# Walking a nanobody onto a nucleotidyltransferase, one round at a time

The target is a putative nucleotidyltransferase from Acidithiobacillus, and the sequence shown may be only one domain of it. The binder is a nanobody, a single antibody domain that reaches its target mainly through three loops, CDR1, CDR2 and CDR3. Both chains are numbered sequentially from their first residue, not by an antibody scheme.

Target sequence: MSTATEVVLQKMKADRLAVCRQLSEDYLQIAREKLLPSLIDLFDPDTIWVFGSVARRTATEDSDIDLLIVSGPGLDGVPWLKRQQMAMEAVTQTGMPFGCDIIVWTESEWKKEMRGCNGIQRECLRNNEVIYER

Starting nanobody: EVQLVESGGGLVQAGGSLRLSCAASGFELDRSPTTWYRQAPGKEREWVAAIARSGISFYADSVKGRFTISRDNSKNTVYLQMNSLKPEDTAVYYCNVYERHKGRDRGEYWGQGTQVTVSS

Every pose, contact and outcome below was computed from modelled complexes of the two proteins; none was measured. The starting design had no reliable placement on the target, so no contact could be assigned to any of its residues. Each round made one or more substitutions in the incumbent, the best design so far, and compared the result with it.

## Round 1: P33I/A52H/F58L/H101Y

This round changed P33 in CDR1, A52 and F58 in CDR2, and H101 in CDR3. The variant underperformed the start in silico, so the start remained the incumbent. Neither design was placed reliably, before or after. The swaps altered size, shape and polarity at four positions, but without a trustworthy interface the result can't be traced to any of them.

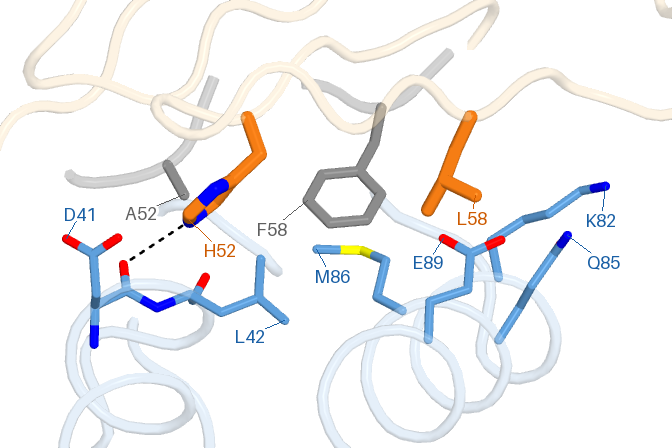
Close-up of binder substitutions F58L and A52H near target residues D41, L42, K82, Q85, M86 and E89, with the old side chains gray, the new ones orange and the target's residues blue. Each close-up shows one of several predicted models, with close polar atoms joined by dashes; the text follows the consensus of the predictions, so the two can differ.

## Round 2: R31L/R100Y

Here two binder arginines were replaced, R31 in CDR1 by leucine and R100 in CDR3 by tyrosine. Computed binding went down, and the start stayed the incumbent. Both substitutions removed a positive charge, but with no dependable pose on either side, the model doesn't show what those charges were facing.

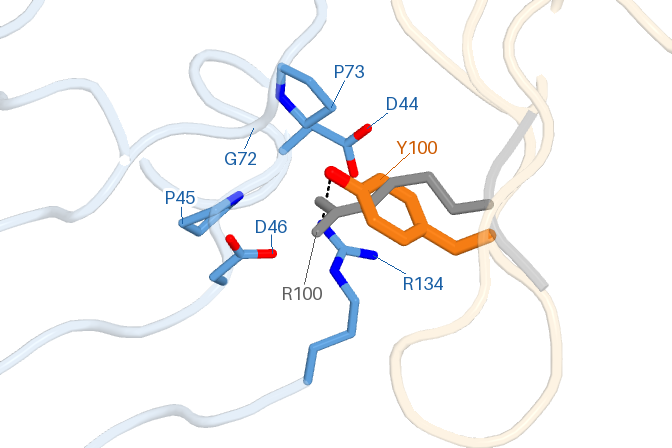
Close-up of binder substitution R100Y near target residues D44, P45, D46, G72, P73 and R134.

## Round 3: E108L

A single substitution in CDR3 exchanged the acidic E108 for the greasy leucine. The change was predicted to weaken binding, and the start was kept. Again neither version settled into a reliable pose, so this outcome says little about what position 108 would prefer inside a defined interface.

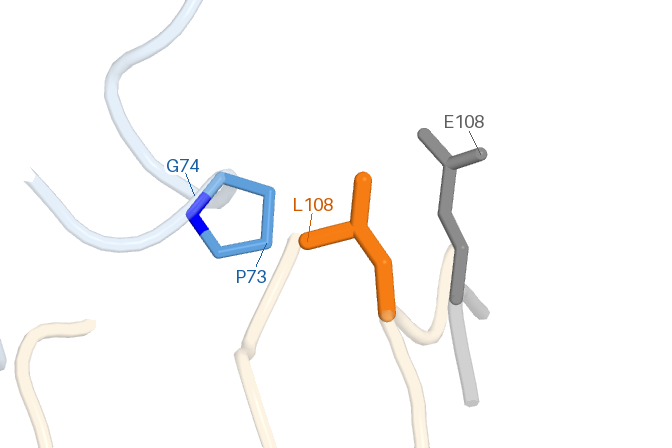
Close-up of binder substitution E108L near target residues P73 and G74.

## Round 4: I56R/F58N

Both substitutions fell in CDR2, with I56 becoming arginine and F58 becoming asparagine. Together they were expected to enhance affinity, and the double variant became the incumbent. Its interface could now be read: R56 packed against the target's L42 and hydrogen-bonded to Q93, while N58 packed against M86, all on the target's helices. Arginine plausibly suits this spot because its long side chain has both a greasy stretch and a charged, hydrogen-bonding end. The two changes came together, so their shares can't be separated.

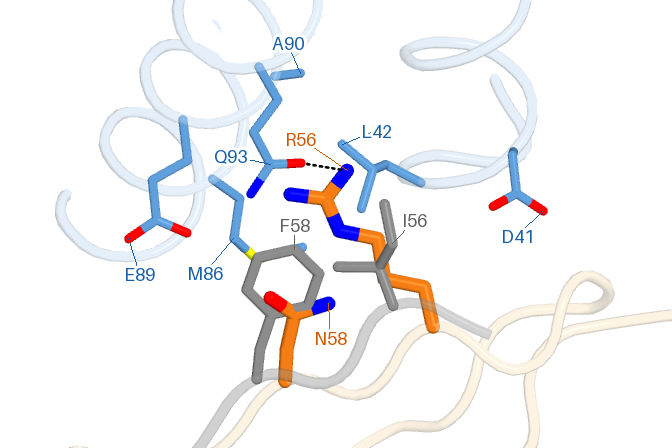
Close-up of binder substitutions F58N and I56R near target residues D41, L42, M86, E89, A90 and Q93.

## Round 5: Y59F/R100L

Starting from the round 4 design, Y59 in CDR2 became phenylalanine and R100 in CDR3 became leucine. The pair was predicted to bind far more weakly, and the incumbent was unchanged. Before the swap, Y59 used its backbone to hydrogen-bond to the target's K82. R100 formed salt bridges with D44 and D46, hydrogen-bonded to the backbone of D44 and packed on P73 and R134, though its charge also sat close to the like-charged R134. Afterwards the reliable pose was gone. Leucine can't replace a positive charge facing two acids, which is a likely contributor, though Y59F changed too.

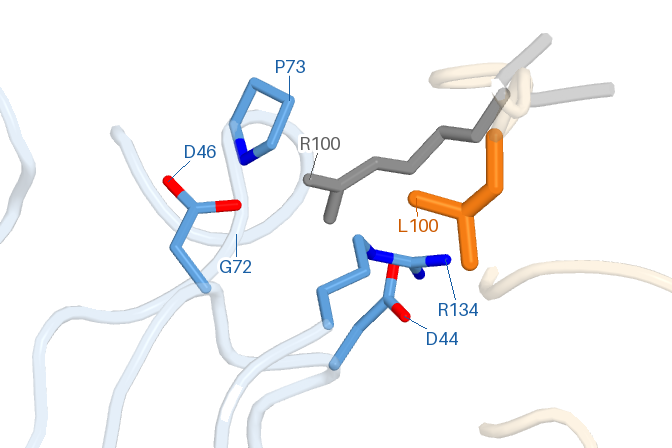
Close-up of binder substitution R100L, laid onto the earlier design's pose, near target residues D44, D46, G72, P73 and R134.

## Round 6: S54K/R56V/Y59R/R100D

Four binder positions changed: S54, R56 and Y59 in CDR2, and R100 in CDR3. The variant fell far behind the incumbent in silico and was dropped. In the incumbent, S54 hydrogen-bonded to the target's D41 through both backbone and side chain, R56 held L42 and Q93, and R100 faced D44 and D46. None of these contacts could be assigned afterwards. Putting an aspartate at 100 would set negative against negative, a probable problem, but four simultaneous changes prevent assigning blame.

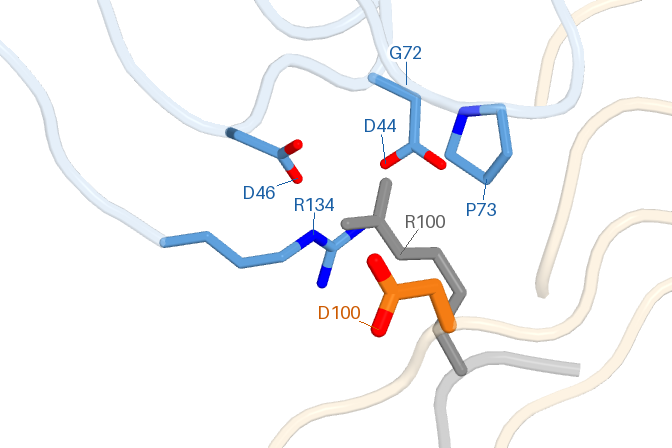
Close-up of binder substitution R100D, laid onto the earlier design's pose, near target residues D44, D46, G72, P73 and R134.

## Round 7: E108L on the round 4 design

The substitution from round 3 returned, this time in a binder with a defined interface. Now E108L was predicted to bind more tightly, and it became the incumbent. E108 had made no lasting contact; L108 packed on the target's P73. Elsewhere, Y37 gained a hydrogen bond to the backbone of G74 and R104 a salt bridge with D46, while R100 lost its packing on P73. A greasy side chain beside a proline is a sensible match, and as the only substitution, E108L accounts for the whole gain.

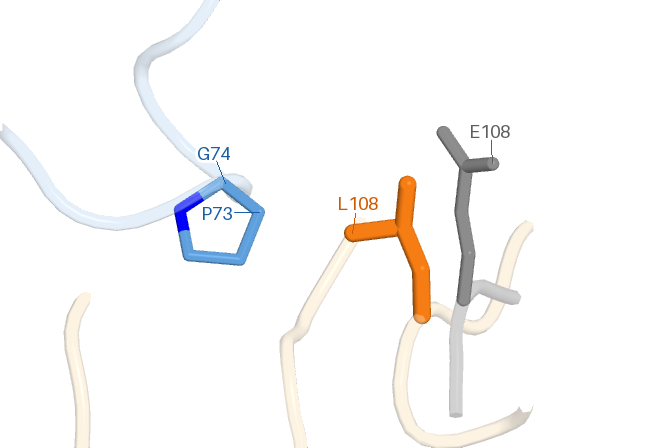
Close-up of binder substitution E108L near target residues P73 and G74.

## Round 8: A50P/A52V/S54R/R56Y

This round rebuilt four CDR2 positions at once. Affinity was expected to be greatly reduced, so the round 7 design remained the incumbent. There, A50 only grazed the target's L75, A52 packed on D41, S54 hydrogen-bonded to D41, and R56 packed on L42. The variant lost its dependable pose and, with it, every one of these contacts. Larger side chains may have crowded a closely fitted loop, but the contacts don't reveal which substitution mattered.

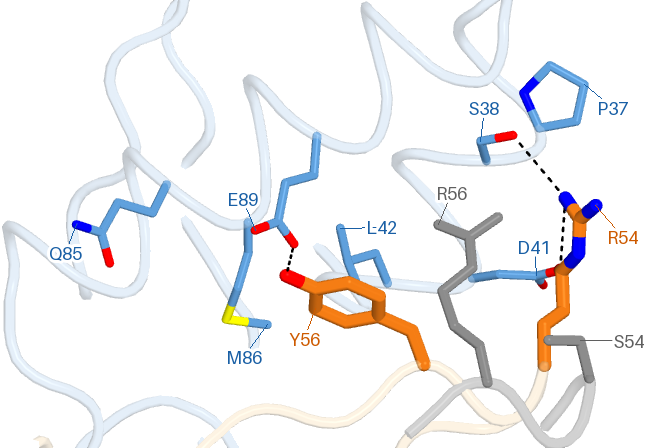
Close-up of binder substitutions R56Y and S54R near target residues P37, S38, D41, L42, Q85, M86 and E89.

## Round 9: N96S/R100W

Two CDR3 positions changed, N96 to serine and R100 to tryptophan. Computed binding dropped sharply, and the incumbent stood. This time the pose survived. W100 packed on the target's D44, G72, P73 and R134 and hydrogen-bonded to D44, but the salt bridges from R100 to D44 and D46 were gone, as was one between the binder's D61 and the target's K82. N96 had made only a marginal contact with G74. More packing apparently didn't repay the lost charge pairing, though N96S can't be excluded as a factor.

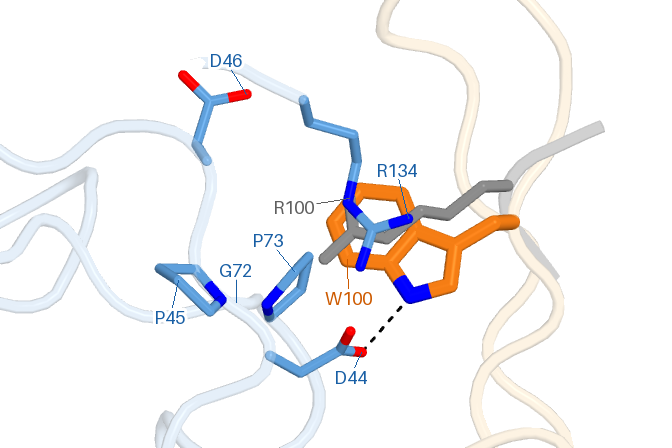
Close-up of binder substitution R100W near target residues D44, P45, D46, G72, P73 and R134.

## Round 10: R100H

Position 100 was tested alone, with histidine in place of arginine. The variant outperformed the incumbent in silico and replaced it. H100 hydrogen-bonded to the target's D44, D46 and R134 and kept the packing on D44 and R134. The salt bridges went, but so did the strong like charge near R134. Histidine may suit this mixed neighbourhood because it is polar enough to serve the acids while carrying less positive charge than arginine.

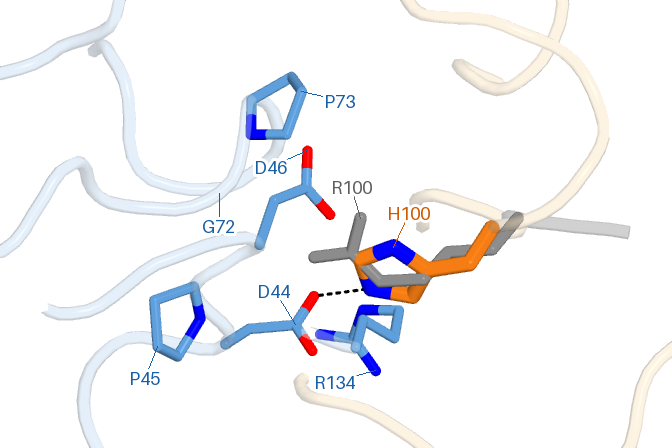
Close-up of binder substitution R100H near target residues D44, P45, D46, G72, P73 and R134.

## Round 11: P33S

In CDR1, P33 was replaced by serine, with nothing else altered. The substitution was predicted to bind far more weakly, and P33 was retained. The proline had packed on the target's D44; with serine, no reliable pose remained. Serine is smaller and more flexible in its backbone, so both contact and loop shape may have suffered.

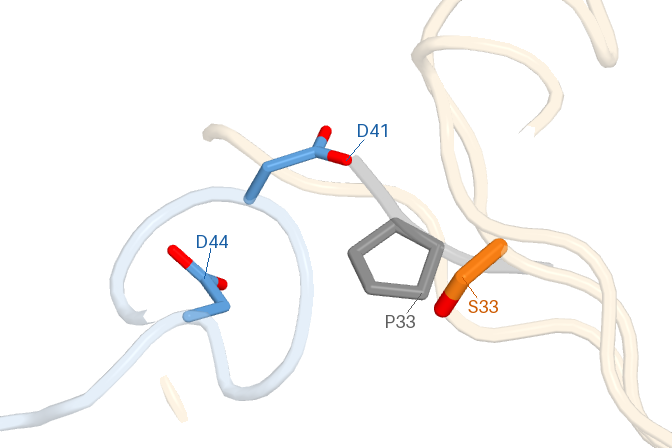
Close-up of binder substitution P33S near target residues D41 and D44.

## Round 12: P33R/Y59Q

This pair put arginine at 33 in CDR1 and glutamine at 59 in CDR2. It was expected to reduce affinity by a wide margin, and the round 10 design remained the incumbent. The packing of P33 on D44 and the backbone hydrogen bond from Y59 to K82 both vanished with the pose. An arginine could in principle pair with D44, yet that possible attraction didn't rescue the variant.

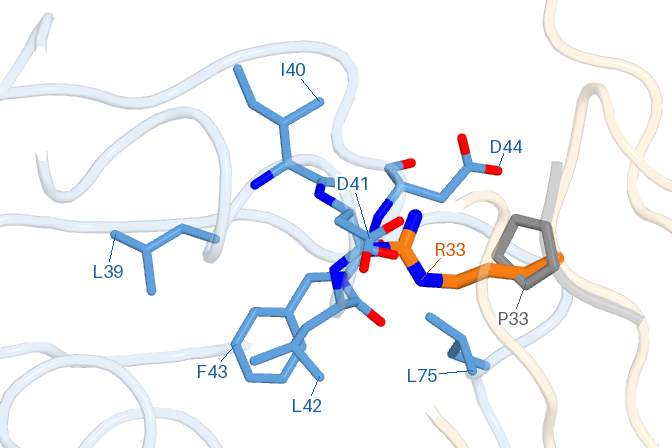
Close-up of binder substitution P33R, laid onto the earlier design's pose, near target residues L39, I40, D41, L42, F43, D44 and L75.

## Round 13: N58W

In CDR2, the small, polar N58 gave way to tryptophan. The variant underperformed the incumbent in silico and wasn't carried forward. On paper W58 did more: it packed on the target's L42 and M86 and hydrogen-bonded to E89, where N58 had only packed on M86. However, R56 exchanged its packing on L42 for a hydrogen bond to Q93, and H100 lost its hydrogen bond to D46. Tryptophan's bulk may have displaced its neighbours, but the contacts alone don't settle the matter.

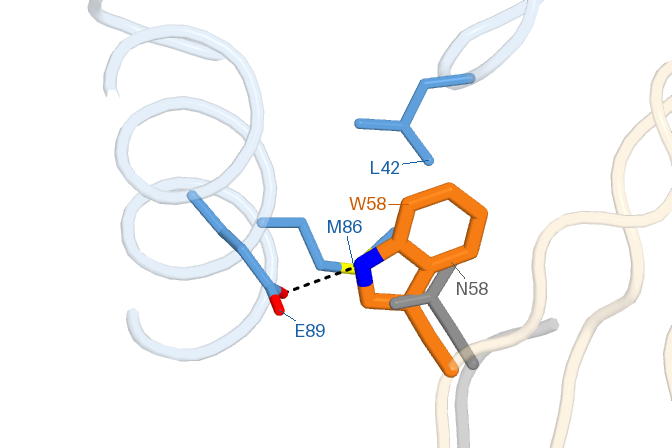
Close-up of binder substitution N58W near target residues L42, M86 and E89.

## Round 14: P33H/A52P

Here P33 in CDR1 became histidine and A52 in CDR2 became proline. Computed binding went down steeply, leaving the incumbent in place. P33 had packed on the target's D44 and A52 on D41, and neither contact could be found once the pose was lost. Proline restricts the backbone, which could have disturbed CDR2, but the two substitutions can't be told apart.

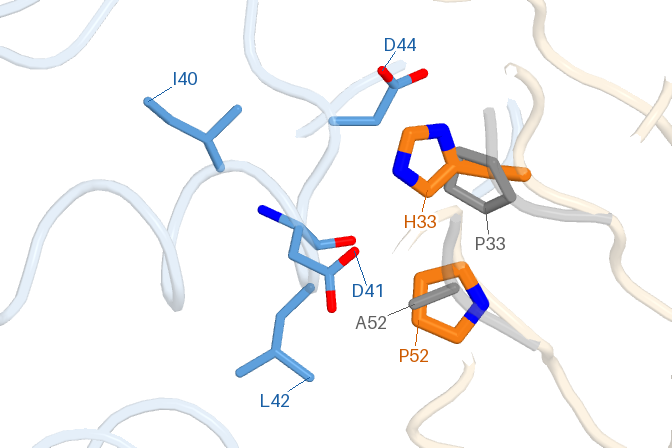
Close-up of binder substitutions P33H and A52P, laid onto the earlier design's pose, near target residues I40, D41, L42 and D44.

## Round 15: E28I/S32G/Y98V/R104G

Two substitutions fell in CDR1 and two in CDR3. Together they were predicted to bind more weakly, and the incumbent held. E28 touched nothing lasting in either form, and S32 lost a marginal contact with D44. Y98 had packed on the target's P73, while V98 only skimmed D44 and G74. R104 gave up a salt bridge with the target's E107, and G104 offered a backbone hydrogen bond to R134. R106 newly bridged to D44, but H100 lost its packing and its bond to D46. Weaker CDR3 packing is a fair suspect, not a proven one.

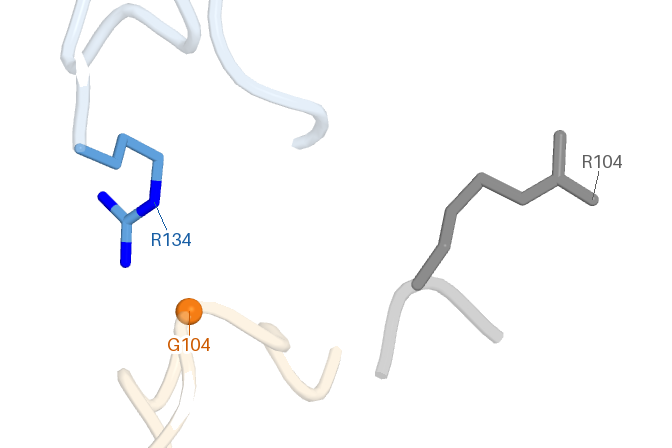
Close-up of binder substitution R104G, with the old binder laid onto the new pose, near target residue R134.

## Round 16: A52S/Y98V/R104G/R106K

Y98V and R104G appeared again, now joined by A52S in CDR2 and R106K in CDR3. This combination was expected to enhance affinity and became the incumbent. S52 kept the packing on the target's D41 and added a hydrogen bond to it. V98 packed on P73, as Y98 had. K106 formed a salt bridge with D46 and packed on P73, whereas R106 had made no lasting contact. R104's contacts with P73 and E107 disappeared, and H100 lost its bond to D46. The new polar and charged pairings with the two acids plausibly helped, though no single substitution can claim the result.

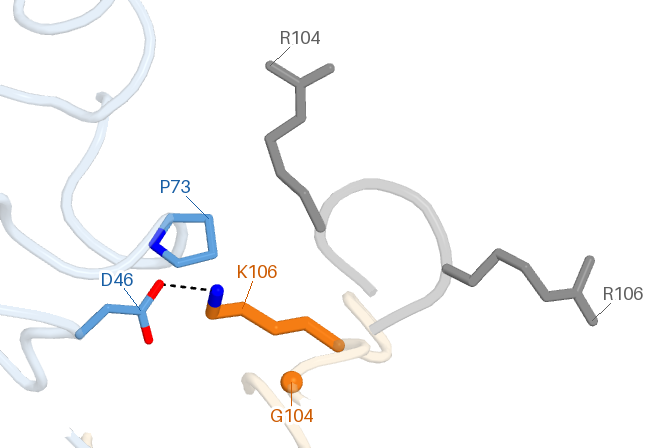
Close-up of binder substitutions R104G and R106K, with the old binder laid onto the new pose, near target residues D46 and P73.

## The final design

The round 16 design was the overall best, predicted to bind far more tightly than the start, with a confidently modelled interface.

Final nanobody: EVQLVESGGGLVQAGGSLRLSCAASGFELDRSPTTWYRQAPGKEREWVAAISRSGRSNYADSVKGRFTISRDNSKNTVYLQMNSLKPEDTAVYYCNVVEHHKGGDKGLYWGQGTQVTVSS

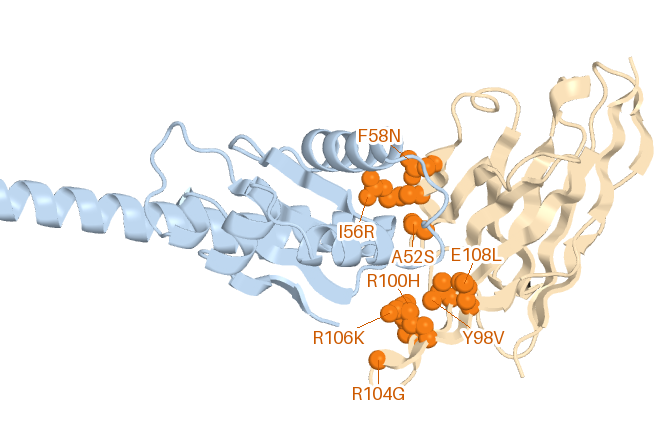
The whole final complex, with the target pale blue, the binder pale orange and the side chains that differ from the start shown as orange spheres.

## What this target wants from a binder

The predictions favor a binder that meets the target's acids, D41, D44 and D46, with polar or positive groups. In CDR2, S52 and S54 served D41. Small side chains look suited there, although the larger ones were tried only in combinations. R56 reached S38, L42 and Q93, favoring a long side chain that is both greasy and polar. At 58, compact asparagine against M86 was preferred to tryptophan.

In CDR3, position 100 favored histidine between D44 and R134; arginine was workable, while leucine, aspartate and tryptophan fared badly in combinations. K106 supplied a positive charge for D46. Around P73, greasy contact from L108 was favored once the pose was defined, with V98 alongside.

P33 in CDR1 is best left alone: serine by itself was predicted to be very costly, and the combinations with arginine or histidine also failed. Y59 met K82 through its backbone, so its ideal side chain remains open. What to avoid is bulk that disturbs neighbouring contacts, acids facing acids, and extra positive charge near K82 or R134; the binder's own K64 still sits close to K82. Finally, E108L shows that a substitution judged without a reliable pose may deserve another trial once there is one.